Client: This site on a DUF4440 domain-containing protein mixes greasy side chains with exposed backbone and charged residues. How can a binder cover the first without leaving the polar groups short of partners? I have an 89-residue minibinder to start from.

Target: MKIIGNLLLILLLAGCTTKAPSDEADIASLKKTTQAIRDAFARGDVAALVKFHHPHVIKYFGGNNVVDGRQALEKGLVEMFRTARMEFVDHKLESLVIHDGTAVETSIFTIKVTPKNGEPPTLSHGRAMVVYVRDKDNPSEWVSIREMAQAAP

Starting design: MEDYLDLLADFVFADDDTLIKKLKKFEKALEKELKRVEKGGEHDGDKEIFDAMERILKIMLRFYEGFFGDDNEIAKEIRRMLRILKRIK

Co-folded model of the target and the binder:
């Protein structure tokens, strides 16, 4: 006589560390912001770009070239778009960490600079680390508060 | 001088030392041309190239002055090159 024991249909799903629903929403909202920033660059939309930056934003470019504050950013964007179009023609997310309403993003990209004076376009290759925080006036949105950018291969 | 488009390549994120070296290379060439003109020599026939360099340098100048202010070291070098170009005509 054979005795067959059926031993078990209970599947305990060990809880994977699922991201909380807010983490998924935070990632989605941040990616919406970063895409909107790239789109605003392509349009030359200074008002939109300024809106995506904290009043006390600091951006470090190469060497001693520092954008200190949102007013300096706005002035630079006005002058830059007067003379050229700027568009991201290649963009890769390298890393993204979100913690307690602060996000740190690194990306590598190519910017196509198209002069408005008839000269041919050129490329600038960059990598940046950008810190985003939630907008105090609209906490469902993100603003850039710190950026370190460098030349990339 | 025919490689003047190199002025604008990769300028947005360049460190100061890399960009200054590039600018000074072209500035040296402009200074040689100015000396030829000042000795009563004719322009080299490349007025179109000098005009293109001027247009490119003005774009770069707007970028650096706009974001970083009038005292920016790259902006100062660009203004020096633009003055040389004016004297060449």
């Amino acid at each position: 006589m054979k005795i067959i024991g059926n031993l078990l249909l209970i599947l305990l799903l060990a809880g994977c560390t699922t991201k909380a629903p807010s983490d998924e929403a935070d990632i989605a909202s941040l990616k919406k912001t970063t895409q909107a920033i790239r789109d605003a660059f392509a349009r030359g939309d200074v008002a939109a770009l300024v809106k995506f930056h904290h009043p006390h934003v600091i951006k470090y470019f190469g060497g001693n070239n520092v954008v200190d504050g949102r007013q300096a950013l706005e002035k630079g964007l006005v002058e830059m778009f007067r003379t050229a179009r700027m568009e991201f023609v290649d963009h890769k997310l390298e890393s993204l960490v979100i913690h307690d309403g602060t996000a740190v993003e690194t990306s590598i990209f190519t910017i196509k600079v198209t002069p408005k004076n008839g000269e041919p376009p050129t490329l600038s290759h960059g990598r940046a680390m950008v810190v985003y925080v939630r907008d105090k006036d609209n906490p469902s949105e993100w603003v850039s508060i710190r950026e370190m950018a460098q030349a990339a291969p | 001088m025919e490689d003047y488009l190199d002025l604008l390549a990769d300028f947005v994120f360049a460190d100061d030392d890399t960009l200054i070296k590039k600018l000074k290379k072209f500035e040296k060439a402009l200074e040689k041309e100015l000396k030829r003109v000042e000795k009563g020599g004719e322009h080299d026939g490349d007025k179109e190239i000098f005009d293109a360099m001027e247009r490119i340098l003005k774009i770069m100048l707007r970028f650096y002055e706009g974001f970083f202010g009038d005292d920016n070291e790259i902006a100062k070098e660009i203004r020096r090159m633009l003055r040389i170009l004016k004297r060449i005509k």

Consultant: It meets the site mainly with the loop after helix 1 and with helix 3. The structures and binding effects here are a prediction model's plausible guesses, not measurements. Each trial mutates the best design so far, called the reference, and is compared with it.

Client: What does Arg55Gly do in helix 3?

Consultant: It is expected to hurt badly. Binder Arg55 lies against target Asn117 and forms a salt bridge with target Glu119, whereas the variant has no reliable placement on the target. Glycine offers neither interaction and may also loosen the helix.

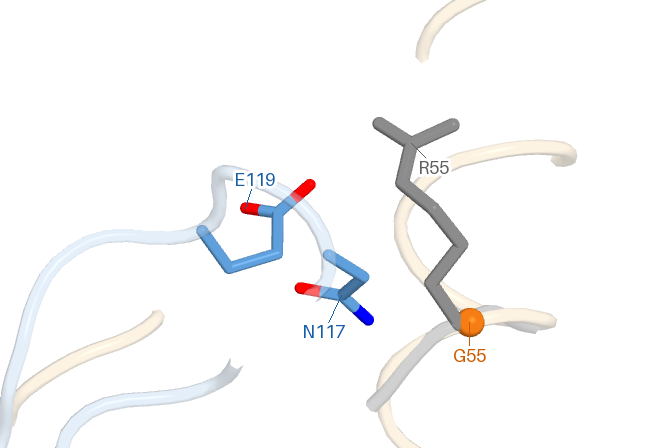
Arg55Gly overlaid on the reference pose, with the old side chain gray, the new residue orange, and target Asn117 and Glu119 blue. In every panel, a dashed line is a polar contact in that particular model; the text counts only contacts that most of the models share.

Client: And Val12Ala, in the loop after helix 1?

Consultant: It comes out far behind in the prediction. Binder Val12 rests on target Ser124 and hydrogen-bonds to it through its backbone. Alanine could in principle keep that bond, yet no convincing complex emerges, so valine's branched side chain may help hold the loop extended.

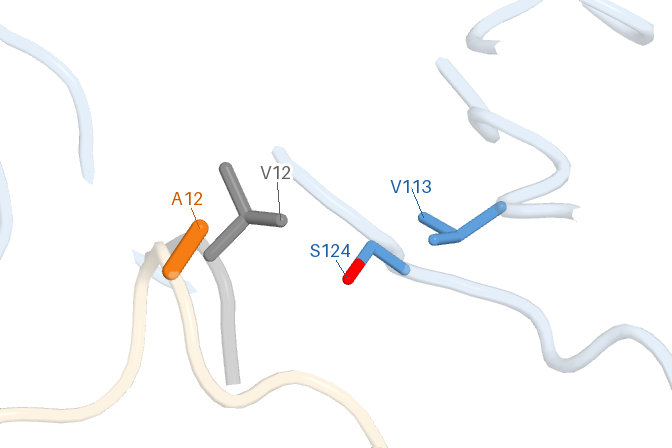
Val12Ala beside target Val113 and Ser124.

Client: What about Ala14Leu in the same loop?

Consultant: That is expected to hurt a great deal. Binder Ala14 only grazes target Gly62 and Asn65, and with leucine the binder's position becomes uncertain. Perhaps there is little room for a larger side chain.

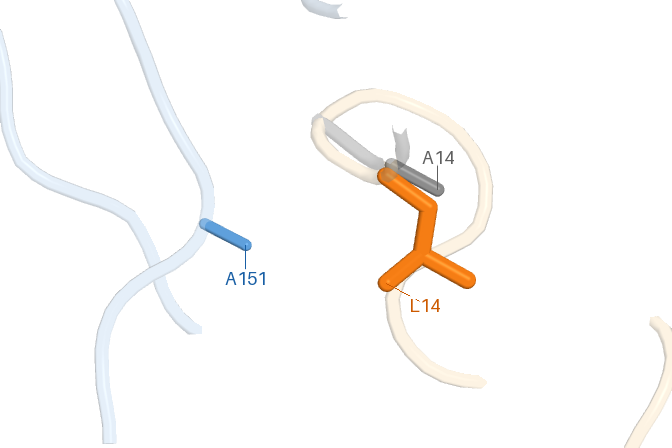
Ala14Leu near target Ala151.

Client: How does Ala14Met + Ile59Val fare, changing both the loop and helix 3?

Consultant: The pair falls far behind in the prediction. Binder Met14 just brushes target Gly62. Binder Val59 keeps isoleucine's contact with target Thr83 but not Pro115, and binder Arg55 settles against target Glu119. Meanwhile, binder Phe11 and Val12 lose their backbone hydrogen bonds to target Ser124. That suggests a disturbed loop, though this trial cannot separate the mutations.

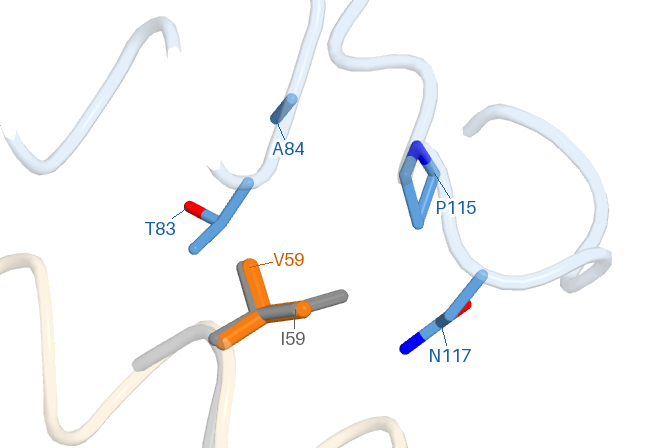
Ile59Val among target Thr83, Ala84, Pro115 and Asn117.

Client: What happens with Phe67Val in helix 3?

Consultant: It is expected to hurt severely. The ring of binder Phe67 fills a hydrophobic patch formed by target Val67, Leu73, Gly76, Leu77 and Met80. Valine gives no dependable bound structure, probably because it is too short to span that patch.

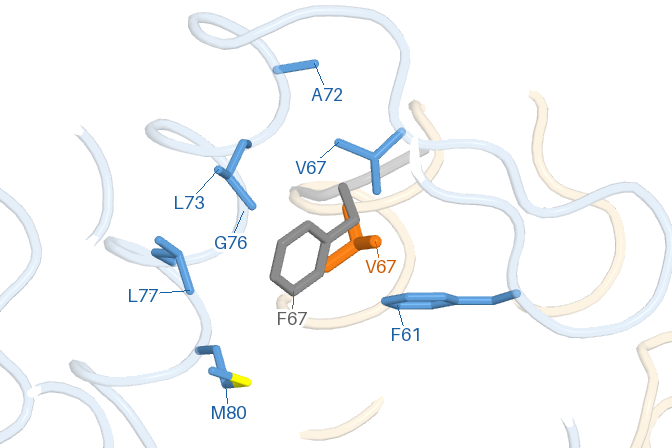
Phe67Val on the reference pose, with target Val67, Leu73, Leu77 and Met80.

Client: And Tyr4Ile + Arg55Lys, in helices 1 and 3?

Consultant: This trial comes out far behind, with no clear predicted docking. Binder Tyr4 only skims target Glu119, the salt-bridge partner of binder Arg55. Lysine keeps the charge but lacks arginine's flat, hydrogen-bonding end, while losing tyrosine might affect the binder's fold. Either could be responsible.

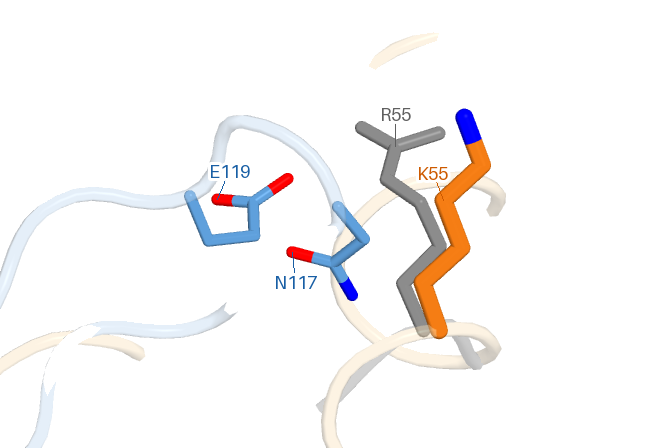
Arg55Lys on the reference pose, beside target Asn117 and Glu119.

Client: Back in the loop, what does Phe13Lys do?

Consultant: It is expected to hurt greatly. Binder Phe13 lies across the target's strands, touching Phe109, Ile111, Gly126, Ala149 and their neighbours, and pairs its backbone with that of target Ala151. The lysine variant cannot be placed reliably, plausibly because it puts a charge on a largely nonpolar surface.

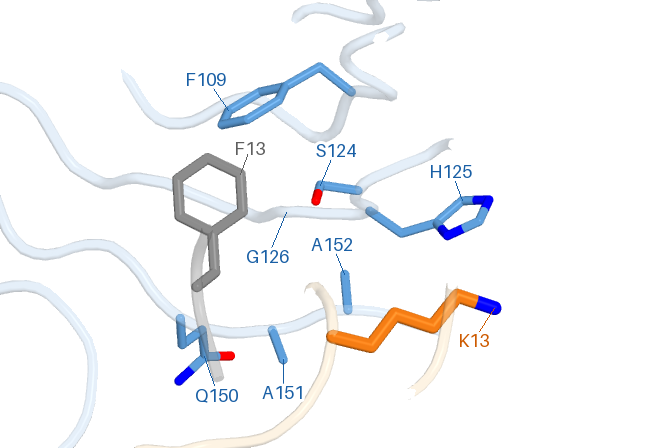
Phe13Lys on the reference pose, near target Phe109, Gly126 and Ala151.

Client: What about Gly66Phe in helix 3?

Consultant: The prediction puts it far behind. Binder Gly66 comes close enough to target Gly76 for their backbones to hydrogen-bond. Phenylalanine leaves the complex unresolved, and its ring probably obstructs this close approach of helices.

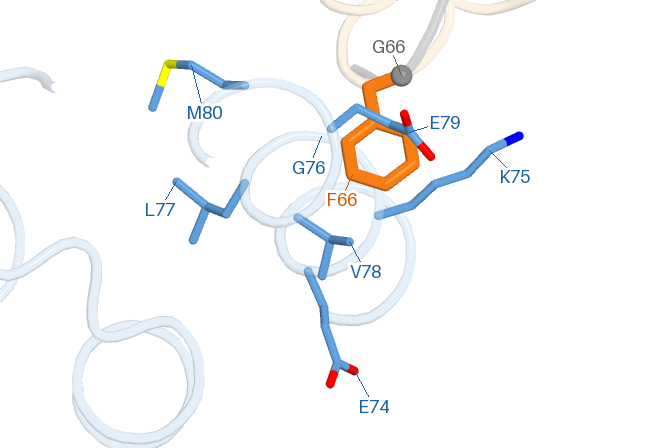
Gly66Phe on the reference pose, against target Lys75, Gly76 and Glu79.

Client: How does Phe13His do?

Consultant: It is expected to hurt heavily, with no trustworthy bound arrangement. Histidine keeps a ring where phenylalanine covers the target's strands, but it is smaller and more polar. Together with lysine, it suggests that this spot prefers a large nonpolar group.

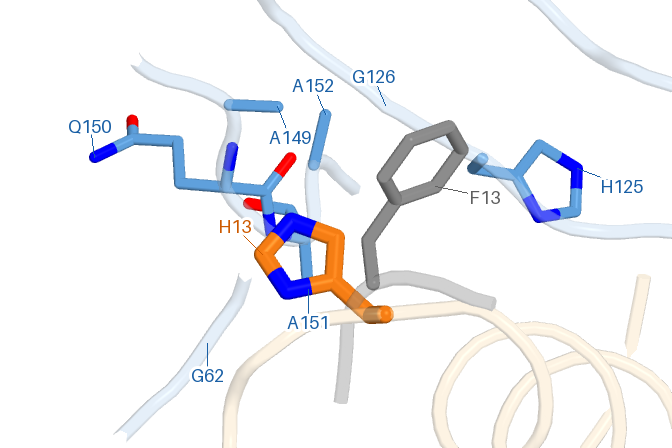
Phe13His on the reference pose, near target Gly126, Ala149 and Ala151.

Client: And Arg62Asn + Phe67Leu, both in helix 3?

Consultant: They land far behind in the prediction, and the docking is uncertain. Binder Arg62 touches target Thr83 and forms a salt bridge with target Glu79, which asparagine cannot reproduce. Leucine lacks the broad face that binder Phe67 lays on the hydrophobic patch. Neither change is isolated here.

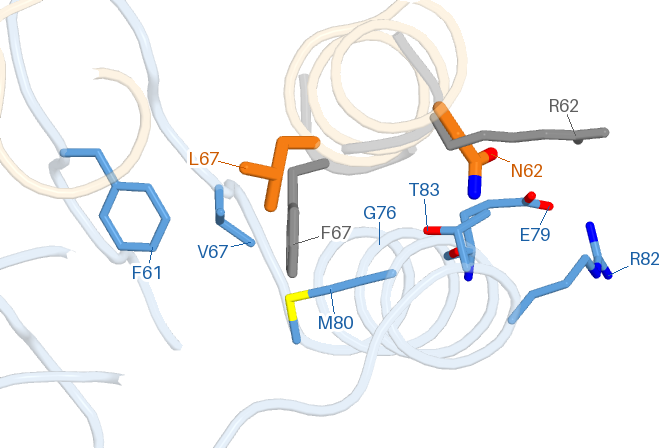
Arg62Asn + Phe67Leu on the reference pose, with target Val67, Glu79, Met80 and Thr83.

Client: What of Asp15His + Gly66Trp, in the loop and helix 3?

Consultant: That combination is expected to hurt badly and yields no credible complex. Binder Asp15 has only glancing contact with target Gly62 and Gly63. Given the phenylalanine result, tryptophan crowding target Gly76 is the likelier cause, although the histidine may contribute.

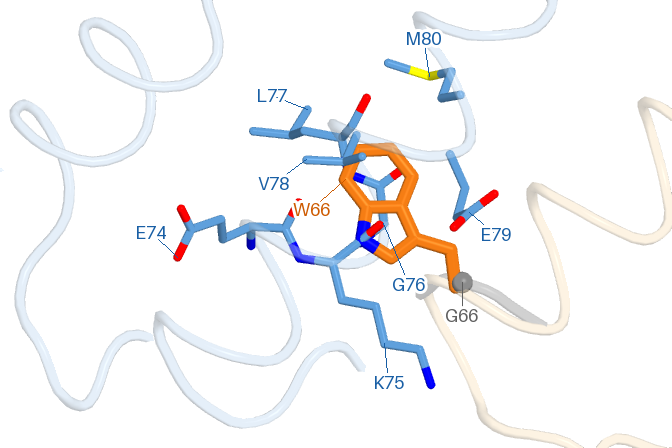
Gly66Trp on the reference pose, against target Lys75, Gly76 and Glu79.

Client: What does Ile59Val do alone?

Consultant: It comes out ahead in the prediction and becomes the reference. Where isoleucine presses on target Thr83 and Pro115, the shorter valine sits lightly by them and by target Ala84 and Asn117. Binder Arg55 gains packing against target Glu119, so the trimming may let nearby residues settle. This also points to methionine as the problem in Ala14Met + Ile59Val, consistent with Ala14Leu.

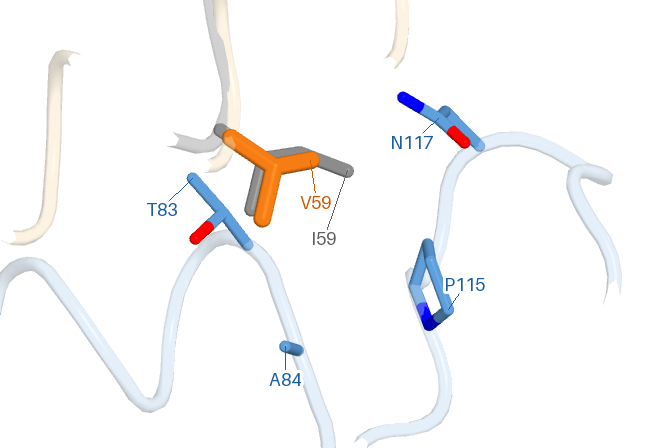
Ile59Val with target Thr83, Ala84, Pro115 and Asn117.

Client: How about Ala9Gly, early in the loop?

Consultant: It is expected to hurt a lot. Either residue makes only faint contact with target Thr122 and Leu123, but the neighbours suffer. Binder Asp10 loses a hydrogen bond to target His125, and binder Phe11 loses both its contact with target Val113 and its backbone bond to target Ser124. Glycine's flexibility probably unsettles the loop.

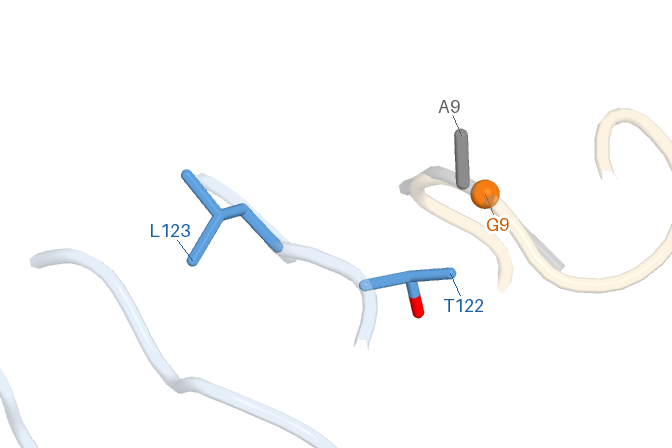
Ala9Gly beside target Thr122 and Leu123.

Client: And Phe67Tyr?

Consultant: It trails far behind the reference, with no firm predicted placement. Tyrosine keeps the ring but would bring a hydroxyl into the patch around target Leu73 and Leu77, where it may lack room or a partner. With valine also disfavored, both size and nonpolarity seem to matter.

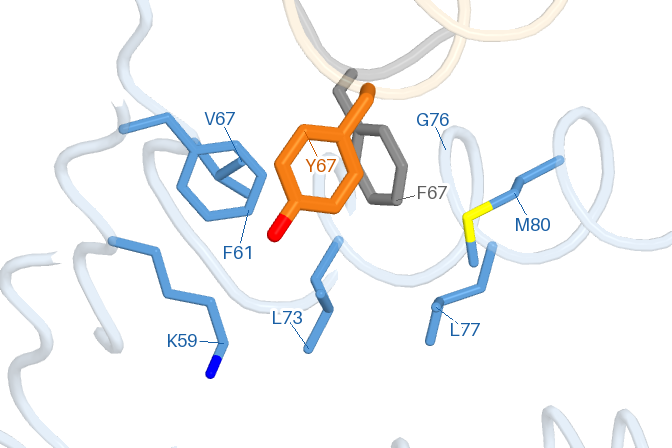
Phe67Tyr on the reference pose, among target Phe61, Val67, Leu73 and Leu77.

Client: What comes of Ala52Ser + Arg62Ala in helix 3?

Consultant: The pair is expected to help, and it joins Val59 in the reference. Binder Ala52 hardly reaches target Glu119, whereas serine hydrogen-bonds to it. Binder Ala62 still touches target Thr83, giving up the salt bridge with target Glu79 but also ending a close approach to the like-charged target Arg82. Binder Val59 now rests against target Pro115. The gain could reflect the new bond, relief of repulsion or both.

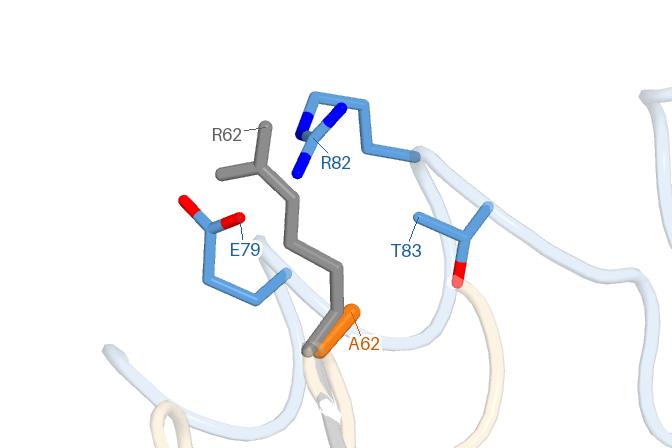
Arg62Ala near target Glu79, Arg82 and Thr83.

Client: What does Phe68Leu do, further along that helix?

Consultant: It comes out far behind in the prediction. Binder Phe68 covers target Phe61, Asn65, Val66 and Val67, and the leucine variant finds no well-defined position. Hydrophobicity alone seems insufficient without the flat ring.

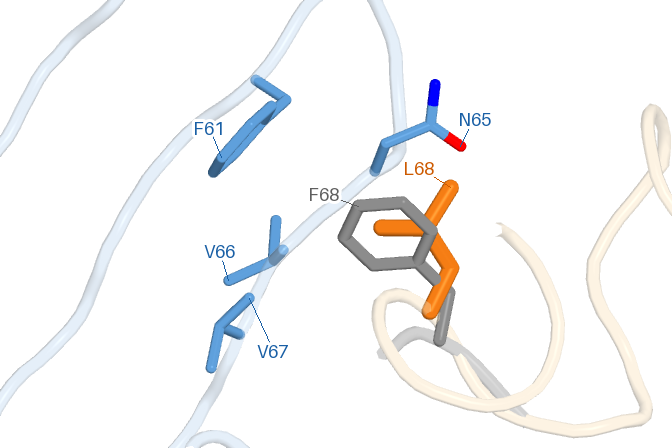
Phe68Leu on the reference pose, with target Phe61, Asn65, Val66 and Val67.

Client: And Phe68Tyr?

Consultant: That is expected to hurt sharply too, again leaving the docking in doubt. The ring could cover the same target residues, but the added hydroxyl may clash or be buried unpaired. Both substitutions suggest a close fit around phenylalanine.

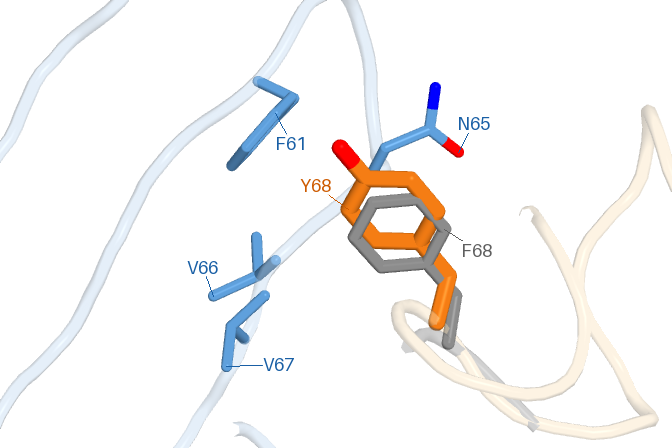
Phe68Tyr on the reference pose, with target Phe61, Asn65, Val66 and Val67.

Client: What about Asn72Thr, in the loop after helix 3?

Consultant: The prediction places it far behind. Binder Asn72 hydrogen-bonds to target Asn65, while threonine makes no lasting contact. Binder Tyr64 picks up a bond to that asparagine, binder Ala9 gains a backbone bond to target Ser124, and binder Val59 meets target Thr83. However, binder Asp10 loses its hydrogen bonds to target Leu123 and His125, which suggests a shift across the interface.

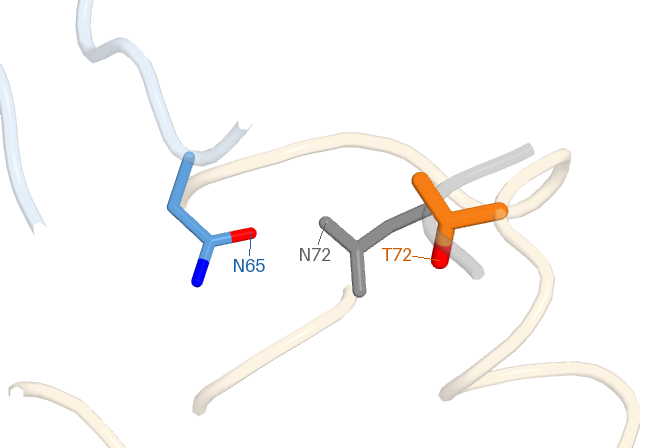
Asn72Thr beside target Asn65.

Client: Which design is best overall?

Consultant: The one carrying Ala52Ser + Ile59Val + Arg62Ala. It comes out far ahead of the start, with a confidently predicted interface.

Final design: MEDYLDLLADFVFADDDTLIKKLKKFEKALEKELKRVEKGGEHDGDKEIFDSMERILKVMLAFYEGFFGDDNEIAKEIRRMLRILKRIK

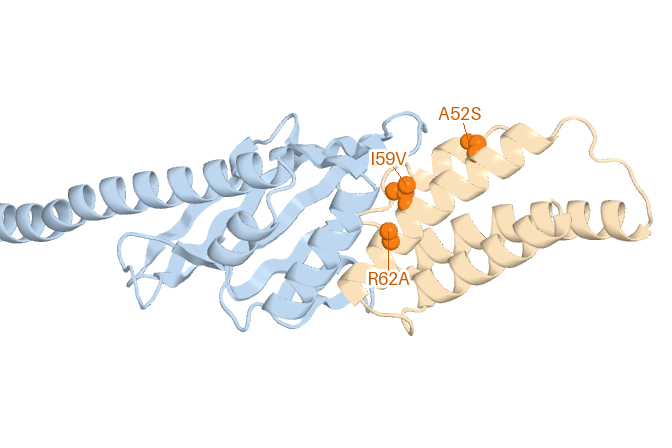
The final complex, with the target pale blue, the binder pale orange and the side chains changed by Ala52Ser + Ile59Val + Arg62Ala as orange spheres.

Client: So what does this target want from a binder?

Consultant: The predictions favor phenylalanine at binder positions 13, 67 and 68, covering the target's strands and the hydrophobic patch by its helix. Smaller or more polar replacements are best avoided, even tyrosine at 67 and 68. Binder Phe63 also lies on target Phe61 and Met80, though no trial probes it. Binder Gly66 and Ala14 appear to need to stay small.

On the polar side, they favor keeping binder Ala9 and Val12, which seem to hold the loop against target residues 123 to 125, along with binder Asn72 for target Asn65 and binder Arg55 for target Glu119. The modelled room for improvement lies along helix 3, with the shorter valine at 59 and with serine at 52 alongside alanine at 62, a pairing that does well without the salt bridge beside target Arg82.